User: Which surface of the bacterial CDGSH iron-sulfur domain-containing protein does this antibody Fv cover?

Target: MKVTLIENGPIILDTTESITVQVDGESEERKGPLFLCRCGQSSTKPFCDAAHRKAGFEAAGAELVCG

Starting design: VH: EVQLVQSGAEVKKPGESLKISCKGSGYIFKRYDVHWVRQAPGQRLEWMGSIKAANGELAYNQKFKDRFVFSLDTSVSTAYLQISSLKAEDTAVYYCARGVYIFFDYWGQGTTVTVSS VL: DIQMTQSPSSVSASVGDRVTITCSASQGNIKDLNWYQQKPGKAPKLLIYHASFLYSGVPSRFSGSGSGTDFTLTISSLQPEDFATYYCQYSYGDSYTFGGGTKLEIK

In silico complex, binder last:
């Protein structure tokens, strides 16, 4: 699975599989890709809602190949 | 399966109002944003605005902030678009779409609105 | 604010051809550009996000590139089912803007 950290943006989990997500005791199946918050300002944590753009979030991009 | 199902086609006269519904299923409604996109006959897609299902936060394209009202009923996983004082130029297909990150991954089937005298 | 210029407005091509569609933003410095396919009477479908990421289930003949203000969508070997209108969509702040569309007709 490829994991991309978007410059000044979220983490992308680039998968074609459904992933079981458990947040605050509530479970859902989310089809990939998944977009994880890095800026800490999302209204839908742990997932990105694009709040990083208003927050002026700055962080390097990166690519990780997991496997 | 993720689905967005919109209310049926509307034929209206100028000056009337309408309310389009968009019911989400197969996902946790509060975890996503709902966007509204308009397409007049033969024209481009036009983003109208959004409402965050998590907290009700609104964003409007400036063009649509006067007669177009977005709302939610999270108890039934449904978003609404209300259009008042309808004009002939409001004739279009209206889509709801689920917002994720910077894009729209699932779209409703569209609601055709015809405004004519 | 940001204007999206999409070209060509229409194109006719044969099955097997390589087709390139361009989208230019009036300003911008990030890869928050997405591509959608829309067939007549249907809602759009996402093809490419963040300029170059292929969305799940989209055929590998579709690819995207570009950054800043200039972006391209490429279909490497055109298939009959690729007849559609293609839209770019730029995301900035809490706002979204679509290009004018490119109608692809297959000879």
């Amino acid at each position: 699975m490829k994991v991309t950290l978007i410059e000044n943006g979220p983490i992308i989990l680039d998968t074609t599989e459904s992933i079981t997500v458990q947040v605050d005791g509530e479970s859902e199946e989310r089809k990939g890709p998944l977009f994880l918050c890095r800026c800490g300002q999302s209204s839908t944590k742990p997932f990105c809602d694009a709040a990083h753009r208003k927050a002026g979030f700055e962080a390097a991009g990166a690519e990780l190949v997991c496997g | 399966e993720v689905q967005l199902v919109q209310s049926g086609a509307e034929v209206k006269k100028p000056g009337e109002s309408l309310k389009i519904s968009c019911k989400g299923s197969g996902y946790i409604f509060k975890r996503y944003d709902v966007h509204w996109v308009r397409q007049a006959p033969g024209q481009r897609l036009e983003w109208m605005g959004s409402i965050k299902a998590a907290n009700g936060e609104l964003a409007y394209n400036q063009k649509f902030k006067d007669r177009f009202v977005f709302s939610l009923d999270t108890s039934v996983s449904t978003a609404y678009l209300q259009i008042s004082s309808l004009k002939a130029e409001d004739t279009a297909v209206y889509y709801c779409a689920r917002g994720v990150y910077i894009f729209f991954d699932y779209w409703g089937q569209g609601t055709t609105v015809t405004v004519s005298s | 604010d940001i204007q999206m210029t999409q070209s060509p407005s229409s194109v006719s091509a044969s099955v097997g051809d390589r087709v390139t569609i361009t989208c230019s933003a009036s300003q911008g410095n990030i890869k928050d550009l997405n591509w959608y396919q829309q067939k007549p009477g249907k809602a759009p479908k996402l093809l490419i996000y963040h300029a170059s990421f292929l969305y799940s289930g989209v055929p590998s003949r579709f690819s995207g590139s570009g950054s800043g203000t200039d972006f391209t969508l490429t279909i490497s070997s055109l298939q009959p089912e690729d007849f559609a209108t293609y839209y770019c969509q730029y995301s900035y702040g809490d706002s979204y803007t679509f290009g004018g569309g490119t109608k692809l007709e297959i000879k």

Reply: It covers several strands and their neighboring loops, reaching a short helix, and meets both nonpolar and charged side chains. The structures and every effect on binding described here are computed, with none measured. Binder residues carry VH or VL, and numbering runs sequentially along each chain. Each step is compared with the reference, the best design so far.

User: What does VH I28T do?

Reply: Predicted binding is unchanged. In CDR-H1, the isoleucine rests against target E26 and E28, and its backbone hydrogen-bonds to the latter. Threonine gives up that packing but still hydrogen-bonds to target E28, which may compensate. The starting design remains the reference.

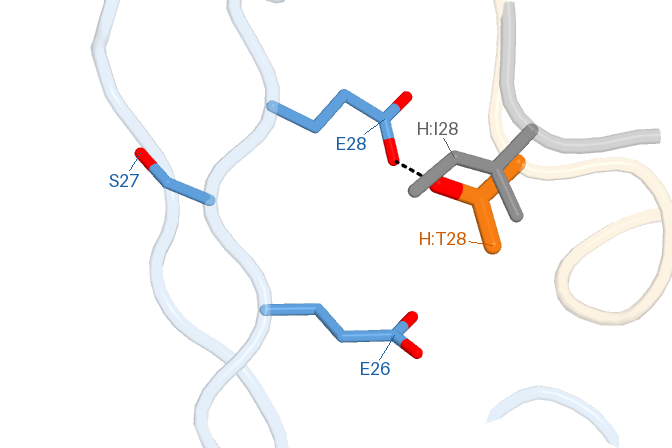
VH I28T beside target E26, S27 and E28, with the old side chain gray, the new one orange and target residues blue. In every panel, a dashed line is a polar contact in that particular model; a bond that most other predictions lack is treated as absent in the text.

User: How about VH F103I?

Reply: It ranks higher and becomes the reference. Both side chains at this CDR-H3 position lie against target F35. Elsewhere, VH A54 meets target S43 and VH Y101 gains a main-chain hydrogen bond with target C48, while VH I28 loses its backbone bond. The smaller, branched residue may let the loop settle differently while preserving a nonpolar contact.

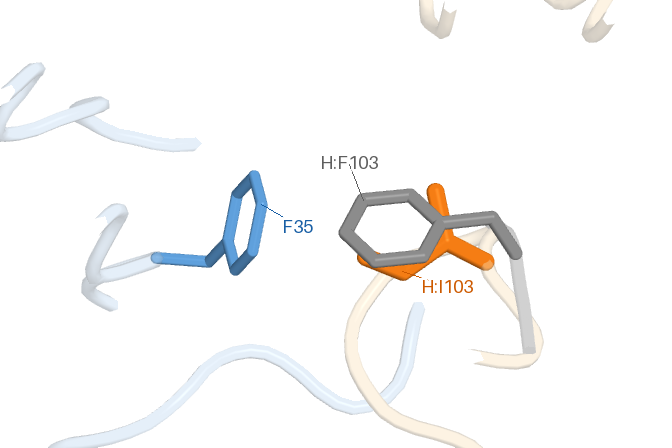
VH F103I next to target F35.

User: What happens with VH E57D?

Reply: The design ranks about the same, so the reference stays. The CDR-H2 glutamate forms a salt bridge with target K54, whereas the shorter aspartate finds no lasting partner. That bridge appears to contribute little.

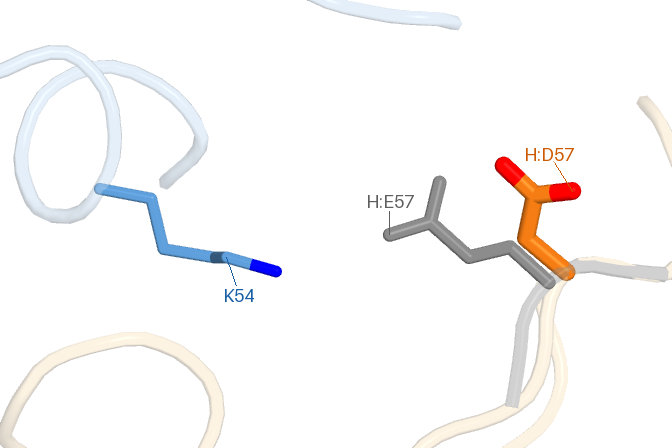
VH E57D with target K54.

User: And VH Y32H?

Reply: The modelled interface holds level, and the substitution is not kept. The CDR-H1 tyrosine both leans on target R30 and hydrogen-bonds to it. Histidine retains only the hydrogen bond, while VH R31 gains packing against target E28. The tyrosine ring seems replaceable.

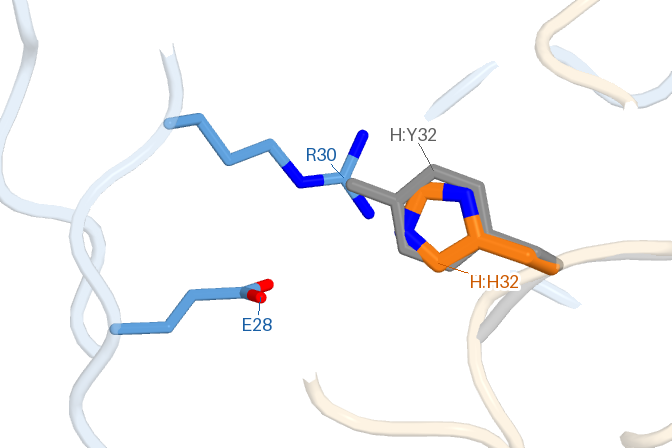
VH Y32H near target E28 and R30.

User: What comes of VH I102W?

Reply: Predicted binding is reduced, so isoleucine stays. It only grazes target A50 and R53 from CDR-H3, whereas tryptophan presses against both and against target H52. VL Y49 also gains contacts with target I12 and D14. However, VH Y101 loses its packing against target C48, and VL S91 and G93 lose their hydrogen bonds to target R53. The bulky ring probably disrupts more useful interactions than it adds.

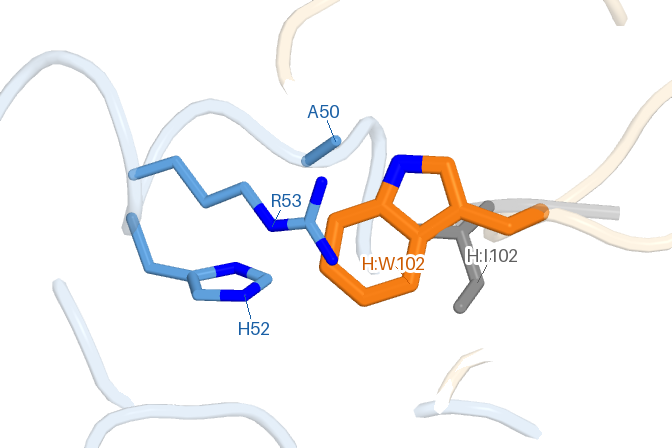
VH I102W alongside target A50, H52 and R53.

User: What if a step combines VH Y32L and VH A54V?

Reply: The modelled interface improves, and both enter the reference. Leucine stays against target R30 without the tyrosine's hydrogen bond. In CDR-H2, valine touches target T44, where alanine meets target S43. VH I28 recovers its backbone bond, and VH R31 and Y101 add packing against target E28 and A50, respectively. The salt bridges from VH R31 to target E26 and from VH E57 to target K54 disappear, as does the main-chain bond of VH Y101. A better nonpolar fit may outweigh those losses, but neither substitution can be credited alone.

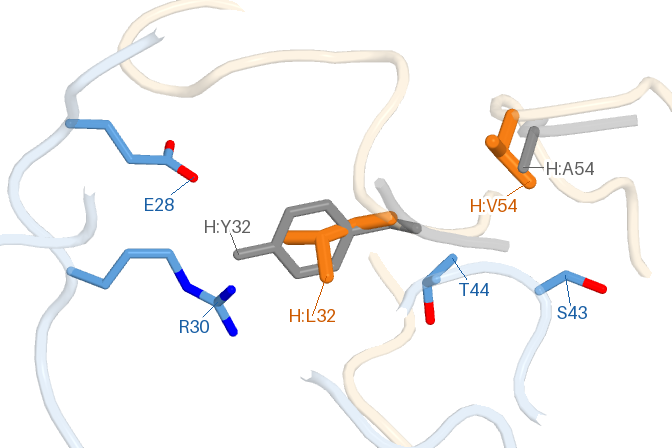
VH Y32L and VH A54V with target E28, R30, S43 and T44.

User: How does VH V100D fare?

Reply: It ranks level with the reference, which keeps valine. Both residues contact target F35 from CDR-H3, and aspartate adds a salt bridge to target R30. Among other shifts, VL Y49 and F53 lose contacts with target D14. Those losses, or the cost of stripping water from a charge, may cancel the bridge's benefit.

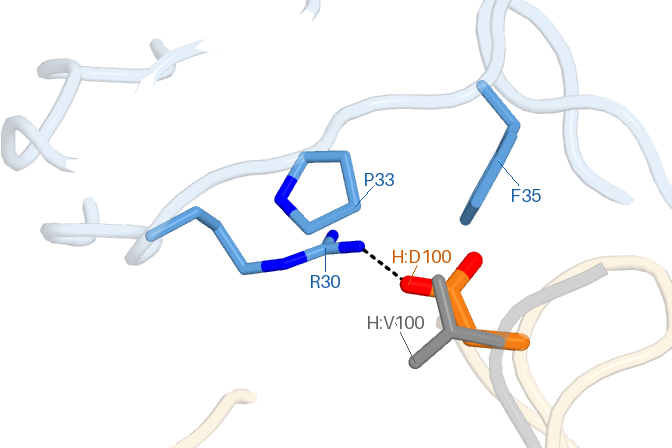
VH V100D among target R30, P33 and F35.

User: What about VH Y101M?

Reply: This design ranks lower and is set aside. The CDR-H3 tyrosine nestles among target P10, F35, C48, A50 and H52. Methionine keeps P10, F35 and C48 but loses A50 and H52. Although VH I103 gains target P33, a flexible chain seems to fill this site less well than a broad aromatic ring.

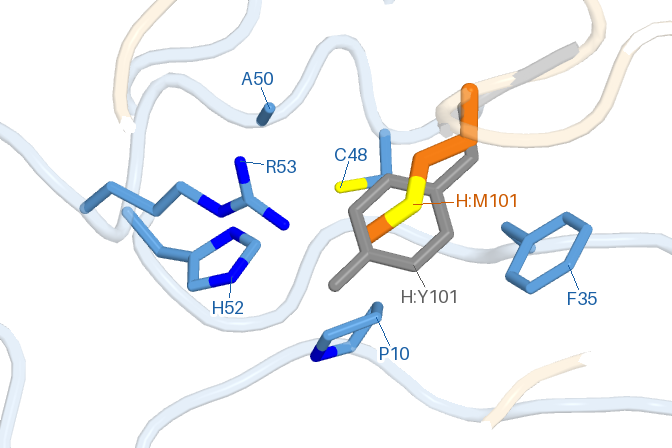
VH Y101M amid target P10, F35, C48, A50 and H52.

User: What is the effect of VL D94M?

Reply: Predicted binding is unchanged, and so is the reference. The CDR-L3 aspartate lies against target K54 and forms a salt bridge with it, while methionine merely brushes target D49 and A50. Again, pairing with that lysine looks dispensable.

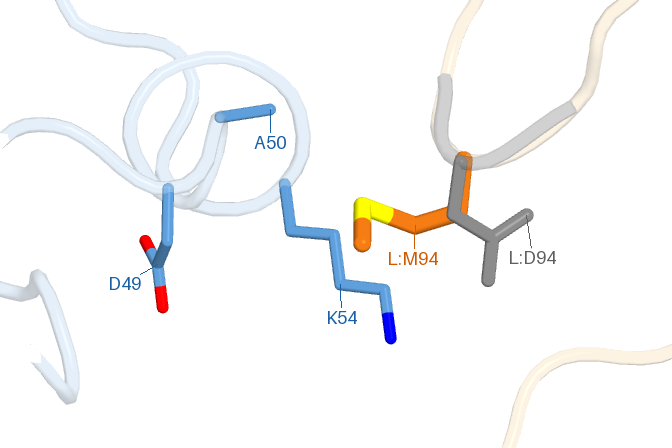
VL D94M near target D49, A50 and K54.

User: And VH R31K?

Reply: The modelled interface deteriorates, so arginine is retained. From CDR-H1, it hydrogen-bonds to the backbone of target V23 and E26, and lies along target E28 in a salt bridge. Lysine preserves only the bridge. Nearby, VH I28 loses its backbone bond and its contact with target E26, and VH L32 comes away from target R30. Charge alone appears insufficient: arginine's flat guanidinium group can donate hydrogen bonds over a wider span.

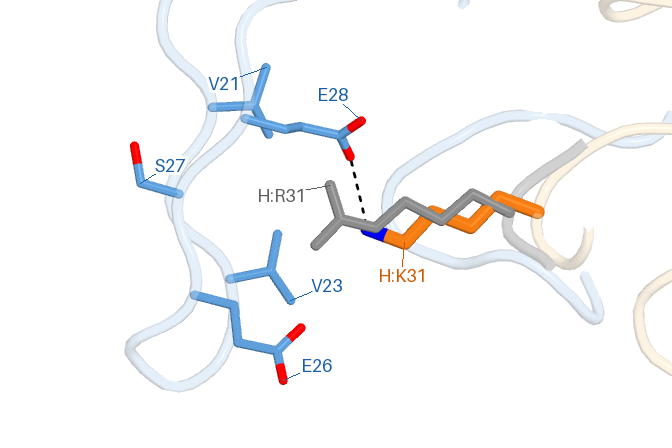
VH R31K beside target V21, V23, E26, S27 and E28.

User: What about VH R31H together with VH Y101M?

Reply: The pair ranks lower, and neither is kept. Histidine replaces the arginine's network with a hydrogen bond to target E28, and methionine again misses target A50 and H52. Since VH Y101M reduces predicted binding by itself, the histidine's share is unknown.

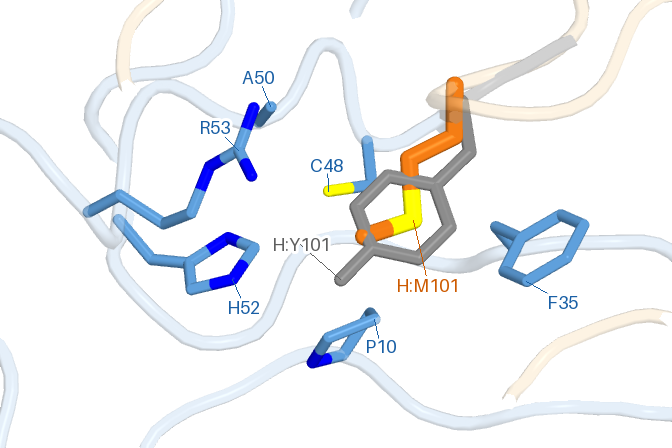
VH Y101M with target P10, F35, C48, A50 and H52.

User: How does VL F53I compare?

Reply: It ranks about the same, leaving the reference in place. The CDR-L2 phenylalanine covers target T4, I12 and D14, while isoleucine only skims the latter two. The ring's contact with these strands apparently matters little.

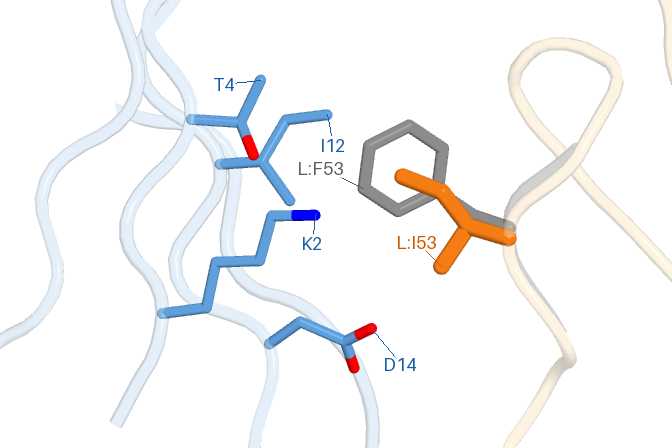
VL F53I near target K2, T4, I12 and D14.

User: What do VH I28K and VH V54Q do together?

Reply: Predicted binding is reduced, and both are dropped. Lysine stays against target E28 and trades packing for a salt bridge at target E26, but lacks the isoleucine's backbone bond. VH R31 also loses its bond to the backbone of target E26. Glutamine touches target T44, as valine does. A disturbed CDR-H1 network is a plausible cause, though the two substitutions cannot be separated.

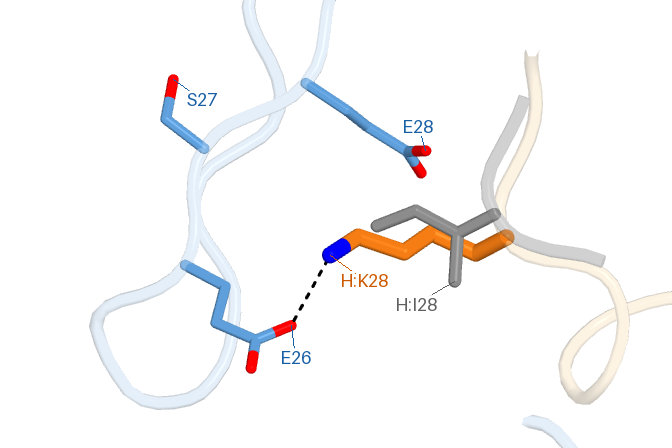
VH I28K beside target E26, S27 and E28.

User: What follows from VL I30N?

Reply: Predicted binding is improved, making this the reference. The CDR-L1 isoleucine has no persistent target contact, and asparagine only just reaches target R53. VL S91 gains a backbone hydrogen bond to that arginine, and VH I103 meets target P33. A small polar residue may suit this charged neighborhood, but its own slight contact hardly explains the gain.

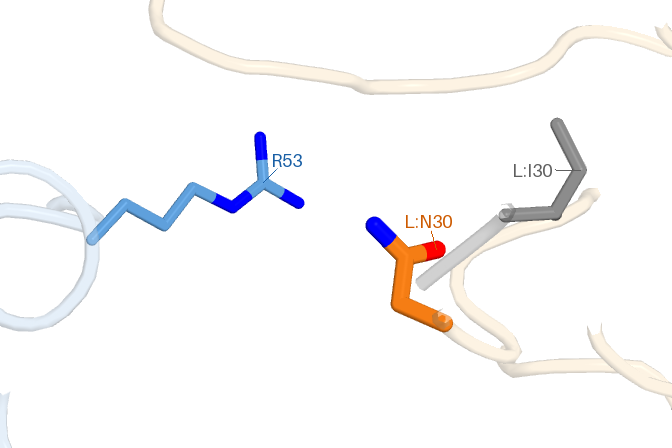
VL I30N with target R53.

User: How about VH I102T?

Reply: The modelled interface is about as good as before, and isoleucine stays. Either residue makes only glancing contact with target R53, while VL H50 picks up target I12. This position seems to accept a small polar side chain more readily than tryptophan's bulk.

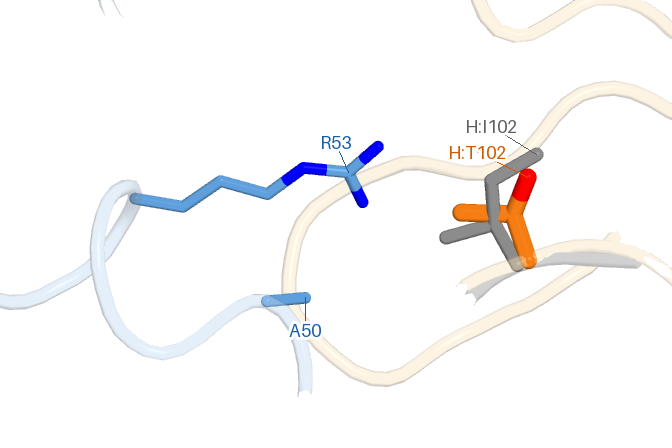
VH I102T near target A50 and R53.

User: What does VH V100D do in the current reference?

Reply: Predicted binding is again unchanged, and valine stays. Aspartate keeps the contact with target F35 and adds the salt bridge to target R30, while VH I103 loses target P33. The bridge brings no net gain in either background.

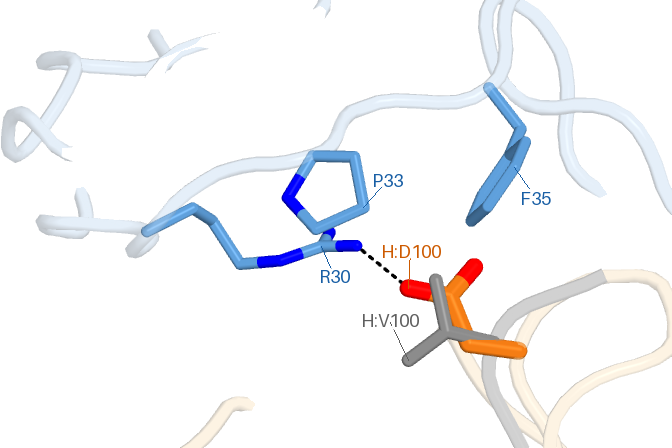
VH V100D with target R30, P33 and F35.

User: Which design is best overall?

Reply: The one carrying VH Y32L, VH A54V, VH F103I and VL I30N. It ranks far higher than the start, and its interface is predicted with moderate confidence.

Final design: VH: EVQLVQSGAEVKKPGESLKISCKGSGYIFKRLDVHWVRQAPGQRLEWMGSIKAVNGELAYNQKFKDRFVFSLDTSVSTAYLQISSLKAEDTAVYYCARGVYIIFDYWGQGTTVTVSS VL: DIQMTQSPSSVSASVGDRVTITCSASQGNNKDLNWYQQKPGKAPKLLIYHASFLYSGVPSRFSGSGSGTDFTLTISSLQPEDFATYYCQYSYGDSYTFGGGTKLEIK

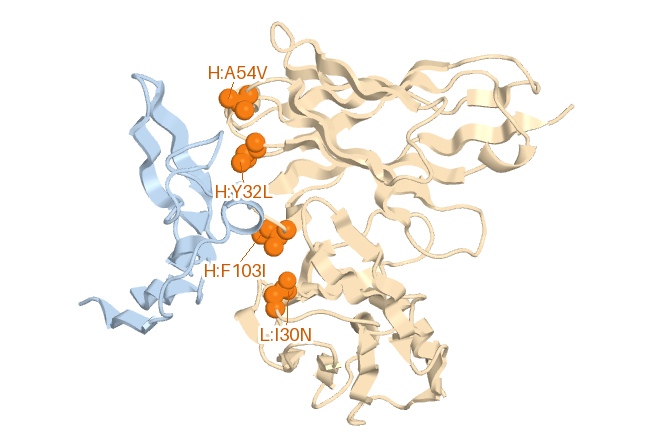
The whole final complex, with the target pale blue, the binder pale orange and side chains that differ from the start as orange spheres.

User: What does this target want from a binder?

Reply: The predictions favor tyrosine at VH 101, spanning the target site from P10 and F35 to A50 and H52, and arginine at VH 31, engaging target E28 and the nearby backbone. Around these, they favor moderately sized aliphatic residues: VH I103 against target P33 and F35, and VH L32 with V54, supported only as a pair. Near target R53 they prefer polar VL N30, with the hydrogen bonds from VL S91 and G93 intact.

They disfavor tryptophan's bulk at VH 102, methionine at VH 101, lysine at VH 31, and VH K28 combined with Q54. Salt bridges to target K54 or R30 make little predicted difference, so side-chain fit and the hydrogen bonds around target E28 and R53 appear to matter more than extra charge pairs.